# Reshaping a minibinder against an ImmA/IrrE family metallo-endopeptidase

The target, an ImmA/IrrE family metallo-endopeptidase from Jeotgalibacillus proteolyticus: MKGVVLLKLWKTDLENYIENLYLSIDVFKPSQIDPETVAARLGIALRYEALPSKCLMIDGVCYIFLDERLSDHEQKRYFCHELCHALLHVGSQRNMPLSFRQLQEWRATNFMQQACVPTFMLEKVIQGIRFESHAVNAIAKAFSVEHDLASKRLQQYLRMKKEQEFFYQMQQLLTNQKY

The starting 71-residue minibinder: MDFDGMRHLSRLAYQYFKRRGKVSPEYERAYQRVQRASLAAKRDPEDPAAVDEYYDAVDALSDEFQKALRQ

Binder helices 1 and 3 lie along a target helix that is charged at R159, K162 and E163, then largely nonpolar from F166 to L174. A binder loop reaches a second target patch around R107. All structures and outcomes here are computed predictions, untested by experiment.

Each step alters the current lead, initially the starting design, and is compared with it. Substituted positions belong to the binder, and the residues they touch belong to the target.

## The nonpolar face and its edges

Q: What follows from D to K at position 59, L to R at 61 and F to I at 65? D59 grazes target K162, L61 rests on F166, and F65 covers F166, Q169, M170 and L173.

A: Predicted affinity is far lower, and no reliable pose emerges. Shrinking the aromatic side chain and adding charge beside F166 may both disturb nonpolar packing.

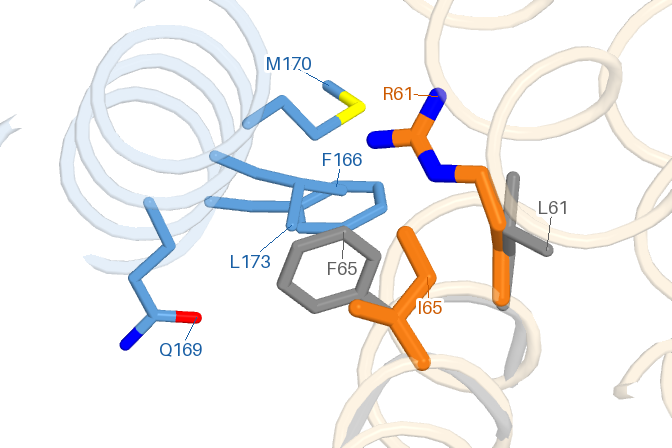
F65I and L61R overlaid on the earlier pose near F166 and M170, with old side chains gray, new ones orange and target residues blue. The close-ups each come from a single predicted structure, whose polar contacts are dashed; the text goes by what most predictions agree on, which may be fewer bonds.

Q: What about A to E at position 13, F to L at 17 and F to W at 65? A13 touches target M170, while F17 and F65 share L173.

A: The variant ranks far lower, with no dependable placement. Glutamate may be ill suited to nonpolar M170, and tryptophan may not fit the space phenylalanine fills.

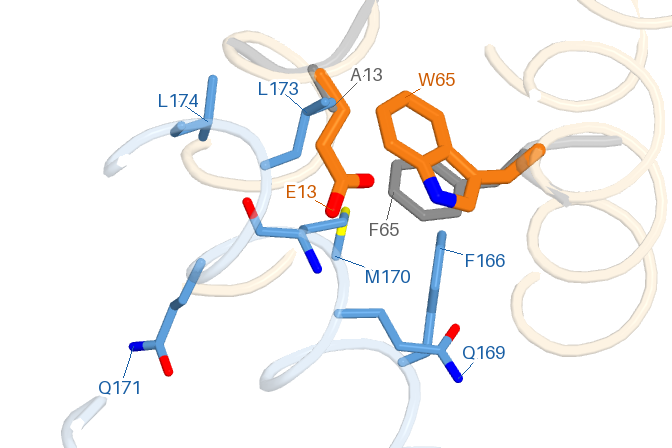
F65W and A13E overlaid on the earlier pose near target F166, M170 and L173.

Q: How do G to K at position 5 and E to D at 46 fare? G5 skims target F167, and E46 lies against E105 and R107.

A: The pair is predicted to be neutral. K5 leans on F167 and D46 forms a salt bridge with R107, but binder M6 leaves M170 and L9 leaves L174. Gains and losses may cancel.

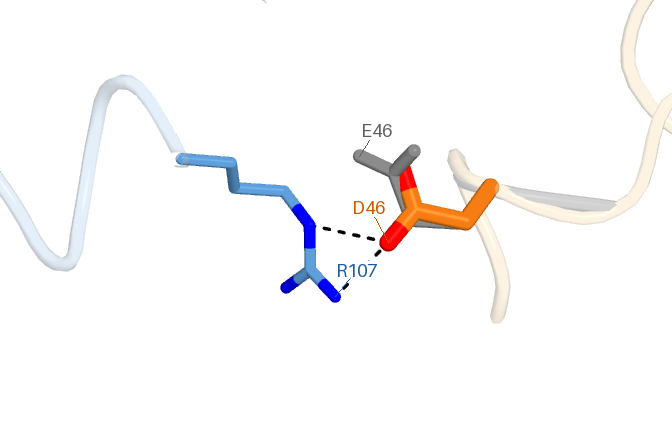
E46D beside target R107, with the old binder overlaid on the new pose.

Q: What happens with L to F at positions 12 and 69? L12 touches target L174, and L69 only brushes L173.

A: The ranking hardly moves. Each phenylalanine keeps the same contact, suggesting that these edge positions have room for a ring but little use for one.

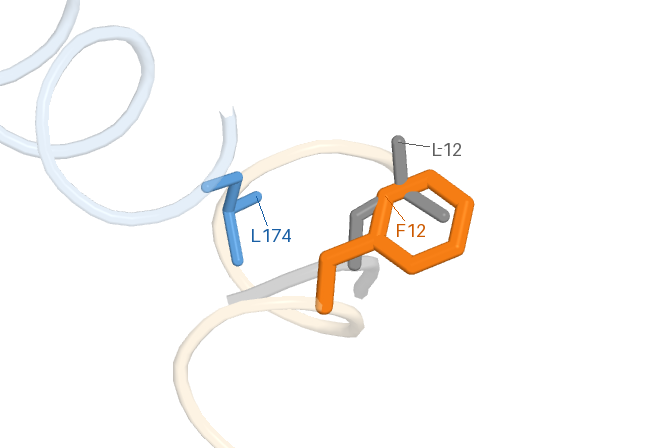
L12F beside target L174.

Q: And Y to F at position 54 with F to V at 65? Y54 hydrogen-bonds to target E163, and F65 spans the nonpolar face.

A: This is expected to be a much weaker binder, and its pose is uncertain. Phenylalanine lacks the hydroxyl for that hydrogen bond and valine covers far less surface, so either could be responsible.

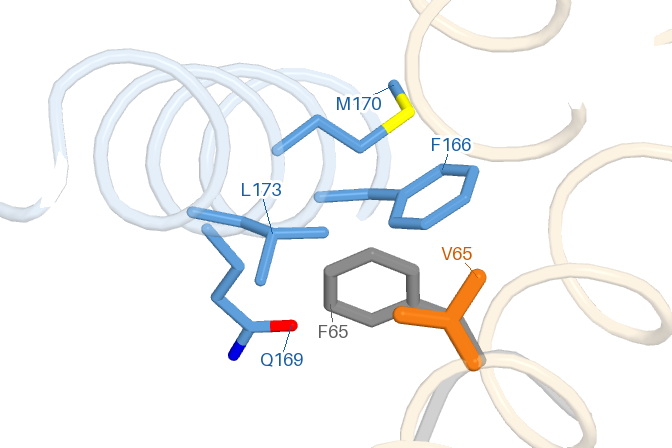
F65V overlaid on the earlier pose near target F166, Q169, M170 and L173.

## Around E163, F167 and the rim

Q: What comes of G to W at position 5 and M to H at 6? G5 is at the fringe of target F167, and M6 contacts F166, F167 and M170.

A: Both together are predicted to be tolerated, without gain. W5 finds no lasting partner, while H6 keeps F167 and hydrogen-bonds to E163. Elsewhere, binder D44 pairs with R107 and L9 loses L174. Position 6 apparently can trade some nonpolar contact for a polar one.

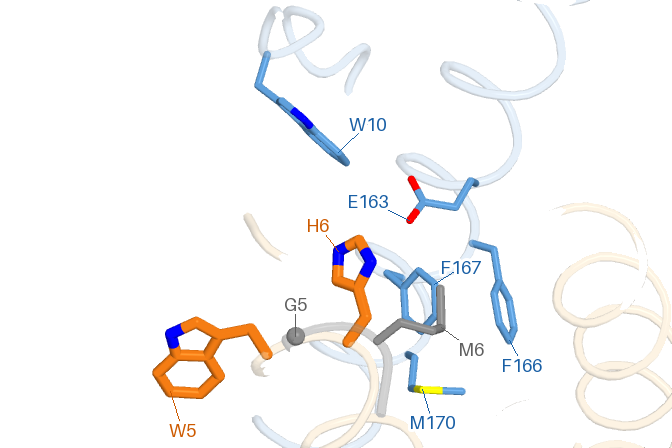
M6H and G5W near target E163, F166 and F167.

Q: What is the effect of G to Q at position 5, S to G at 10 and E to K at 46? G5 and S10 lightly touch target F167 and M170, respectively, and E46 meets E105 and R107.

A: Predicted affinity is about the same. Q5 rests on F167, G10 remains marginal, and K46 keeps only E105. That even a charge reversal passes suggests the loop contributes little in this design.

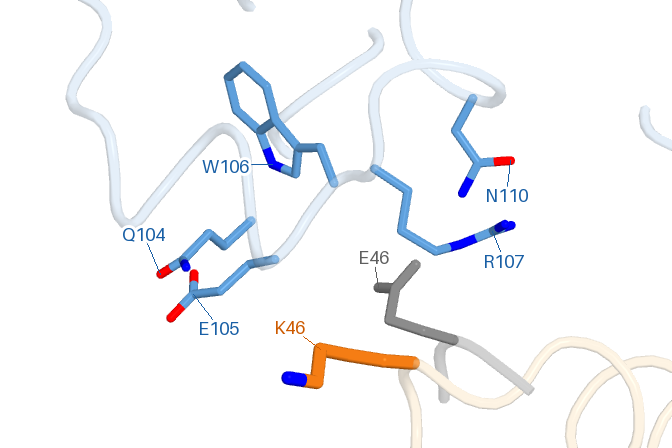
E46K near target E105 and R107.

Q: How about Q to E at position 32, S to N at 62 and Q to N at 66? Q32 has no regular target partner, S62 touches F166, and Q66 hydrogen-bonds to Q169.

A: The set is predicted to be neutral. E32 stays clear of the target, N62 keeps F166, and the shorter N66 loses the hydrogen bond. A new salt bridge from binder D59 to K162 may compensate.

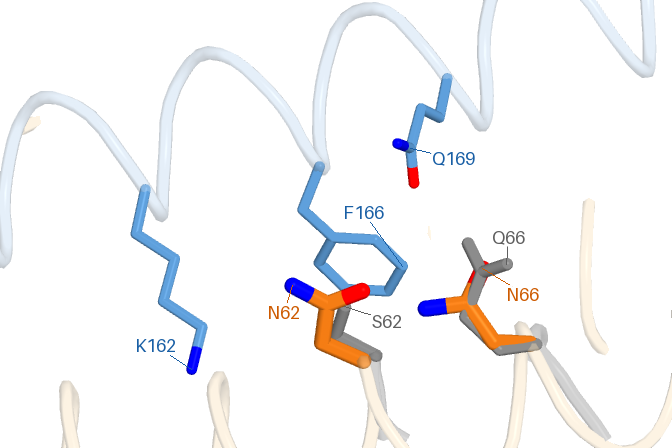
S62N and Q66N near target F166 and Q169.

Q: What do M to K at position 6, D to F at 59 and S to N at 62 do? M6 lies on target F166, F167 and M170, D59 grazes K162, and S62 touches F166.

A: Predicted affinity is higher, and all three substitutions enter the current lead. K6 forms a salt bridge with E163 and touches F167 and target W10. F59 lies against R159 and K162, whose long side chains can support a ring. N62 still meets F166, so the other two seem likelier contributors, though neither is tested alone.

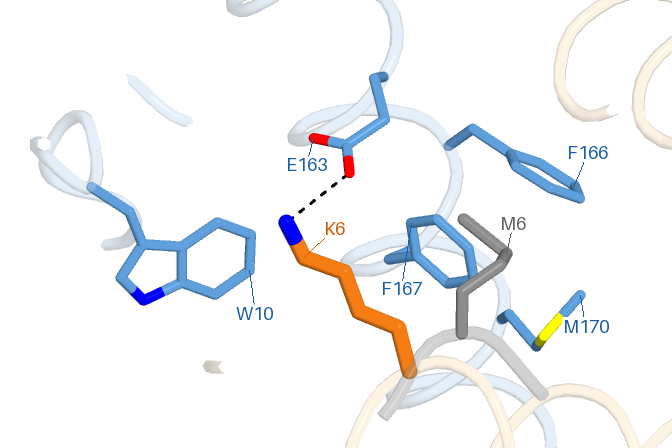
M6K near target W10, E163 and F167.

## Along the long target helix

Q: What results from A to Y at position 13, F to V at 59 and L to K at 61? A13 touches target M170, F59 covers R159 and K162, and L61 meets F166.

A: The combination is predicted to be severely damaging, leaving no trustworthy pose. Tyrosine may crowd M170, valine offers less surface, and lysine puts charge beside an aromatic ring.

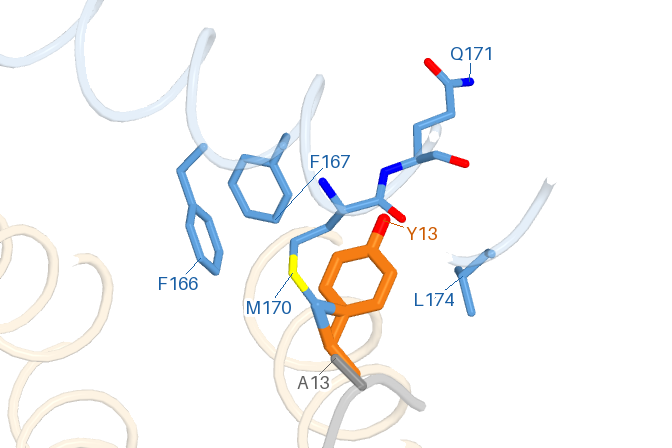
A13Y near target F167, M170 and L174.

Q: How do L to I at position 9 and Q to L at 66 compare? L9 nestles among target F167, M170, Q171 and L174, and Q66 hydrogen-bonds to Q169.

A: The variant ranks lower. I9 retains only M170, L66 cannot form the hydrogen bond, and binder Y16 loses L174. Since that bond was lost before without an overall penalty, isoleucine's branching near the backbone is the likelier problem.

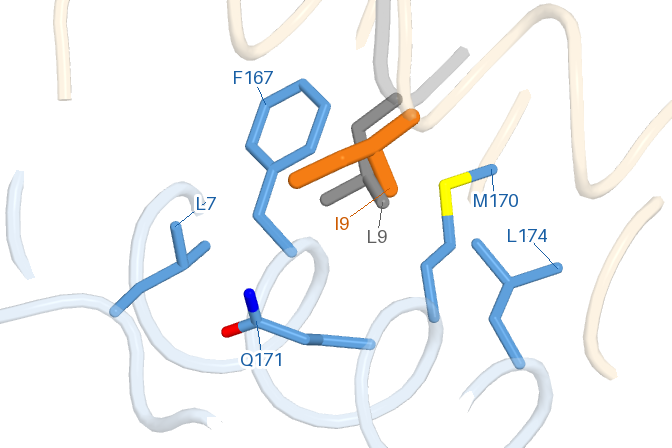
L9I near target F167, M170, Q171 and L174.

Q: What about E to M at position 46, V to W at 58 and F to Y at 59? E46 now touches target W106 and hydrogen-bonds to R107 and N110. V58 contacts E163, F166 and F167, and F59 covers R159 and K162.

A: Predicted affinity is much lower. M46 stays on the patch without hydrogen bonds, W58 loses E163, and Y59 loses R159. Binder Y55 also leaves M160 and E163, perhaps because bulky W58 pushes helix 3 outward.

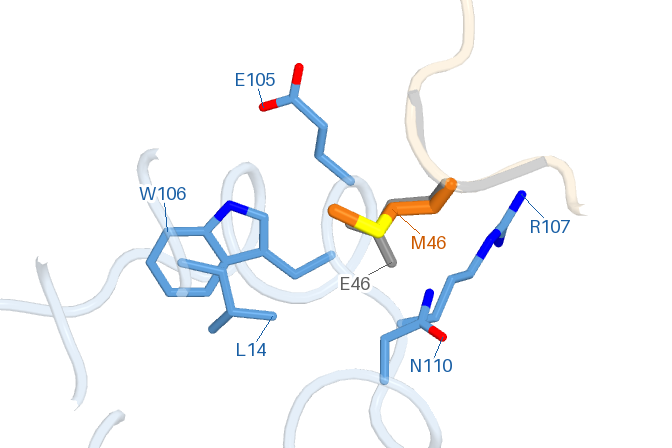
E46M near target W106, R107 and N110.

Q: And Y to N at position 55, F to M at 59 and L to W at 61? Y55 lies across target R159, M160 and E163, F59 on R159 and K162, and L61 on F166.

A: A weaker binder is expected. N55 keeps only R159 and M59 only K162. W61 adds M170 and binder D56 pairs with R159, but these apparently cannot make up for the lost aromatic packing.

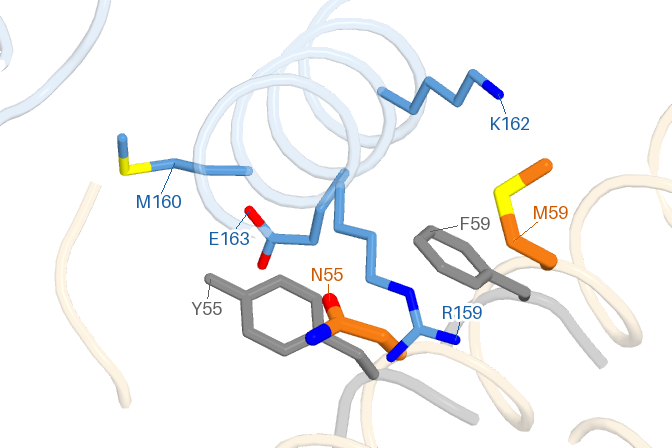
Y55N and F59M near target R159, M160, K162 and E163.

## The R107 patch and the helical contacts

Q: What follows from Q to E at position 32 and D to W at 44? Q32 is off the interface, and D44 forms a salt bridge with target R107.

A: The pair is predicted to be beneficial and joins the current lead. Neither new residue holds a target contact. Binder E46 instead trades hydrogen bonds for a salt bridge with R107 and contact with L103, while D47 meets W106. The loop may be settling differently, but the contacts do not establish the cause.

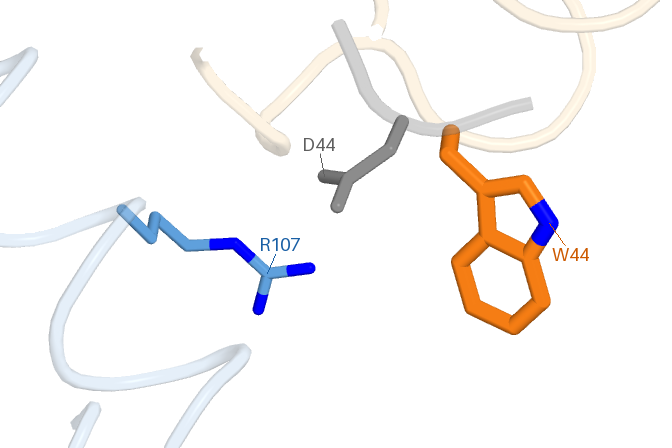
D44W near target R107.

Q: How do Y to W at position 55, F to W at 59 and F to A at 65 fare? Y55 and F59 cover the target from R159 to E163, and F65 from F166 to L173.

A: They are predicted to be strongly deleterious. W55 preserves its contacts, but W59 keeps only K162 and A65 scarcely reaches F166 and M170. Binder E46 also loses its salt bridge. The gap left at position 65 is a likely contributor.

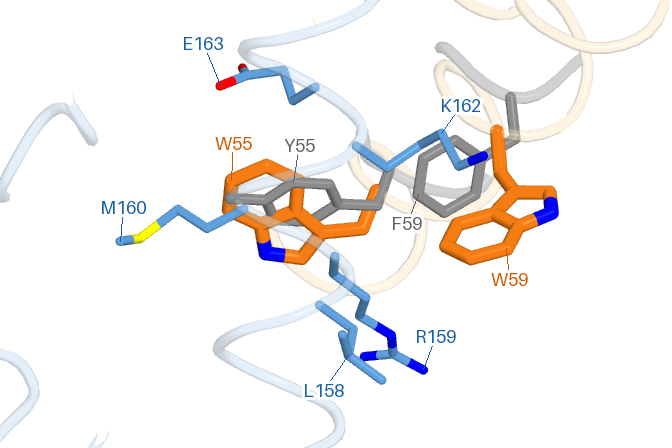
Y55W and F59W near target R159, M160, K162 and E163.

Q: What comes of L to Q at position 9, S to D at 10 and D to E at 47? L9 sits between target F167 and L174, S10 brushes F167 and M170, and D47 touches W106.

A: This design ranks far lower and has no convincing pose. Placing an amide and a charge against the nonpolar face probably costs hydration that nothing there repays.

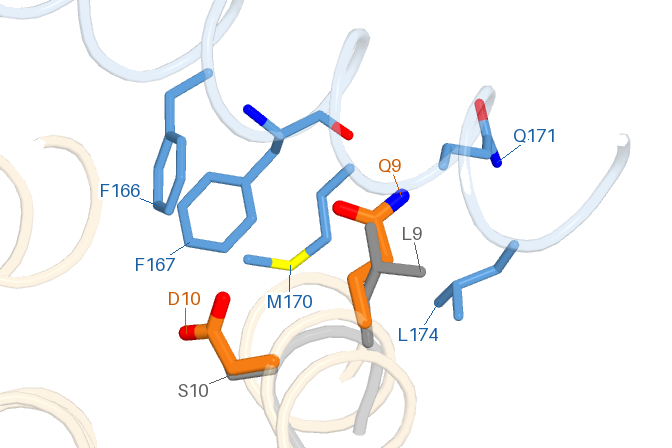
L9Q and S10D overlaid on the earlier pose near target F167, M170 and L174.

Q: What happens with K to I at position 6 and Y to E at 55? K6 touches target F167 and pairs with E163, while Y55 covers R159, M160 and E163.

A: Predicted affinity falls sharply. I6 retains only F167, and E55 makes just glancing contact with R159 and E163. Losing the salt bridge and the ring while bringing an acid near E163 plausibly weakens this whole region.

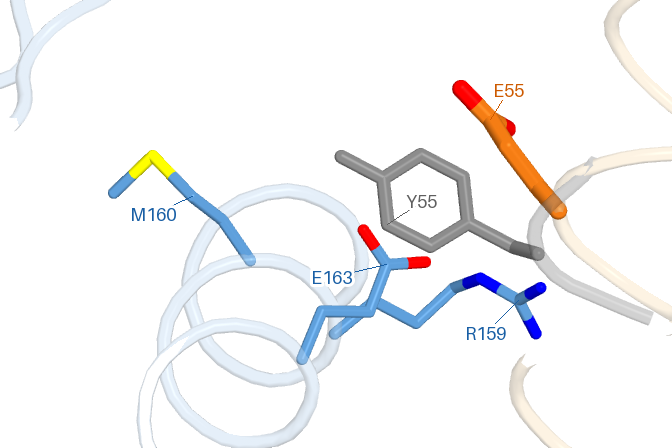
Y55E near target R159, M160 and E163.

Q: What about Y to K at position 16 and F to M at 17? Y16 touches target L173, L174 and Q177, and F17 touches L173.

A: The pair is predicted to be tolerated, and the current lead stands. K16 keeps L174 and hydrogen-bonds to the backbone of L173, which M17 only skims. This end of the interface seems able to do without rings.

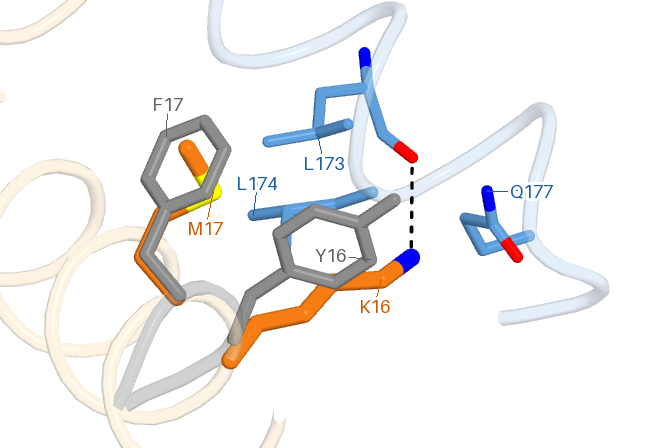
Y16K and F17M near target L173, L174 and Q177.

## What the target wants

The best design overall ranks far higher than the start and has a confidently predicted interface. It carries M to K at position 6, Q to E at 32, D to W at 44, D to F at 59 and S to N at 62.

Its sequence: MDFDGKRHLSRLAYQYFKRRGKVSPEYERAYERVQRASLAAKRWPEDPAAVDEYYDAVFALNDEFQKALRQ

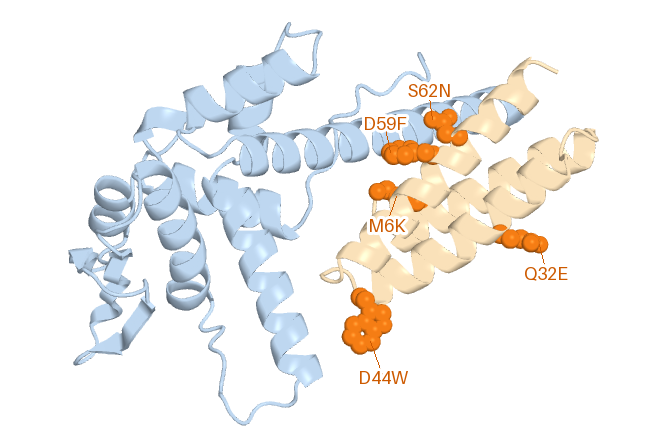
The final complex, with the target pale blue, the binder pale orange and side chains that differ from the start as orange spheres.

Substitutions came in groups, so preferences at single positions are inferred. On the target's nonpolar face, the predictions favor binder L9 and F65, supported by a small A13 and nonpolar V58 and L61. Every variant replacing F65 ranks far lower.

At the charged end, they favor aromatic Y55 and F59 lying along target R159 to E163, with K6 and Y54 bonding to E163. At the second patch, the best design pairs E46 with target R107, though that position accepted other charges earlier. Binder positions 5, 12, 16, 17 and 69 appear more forgiving.

The predictions argue against polar or charged residues at binder positions 9, 13 and 61, extra bulk at 13 and 58, and loss of the rings at 55 and 65.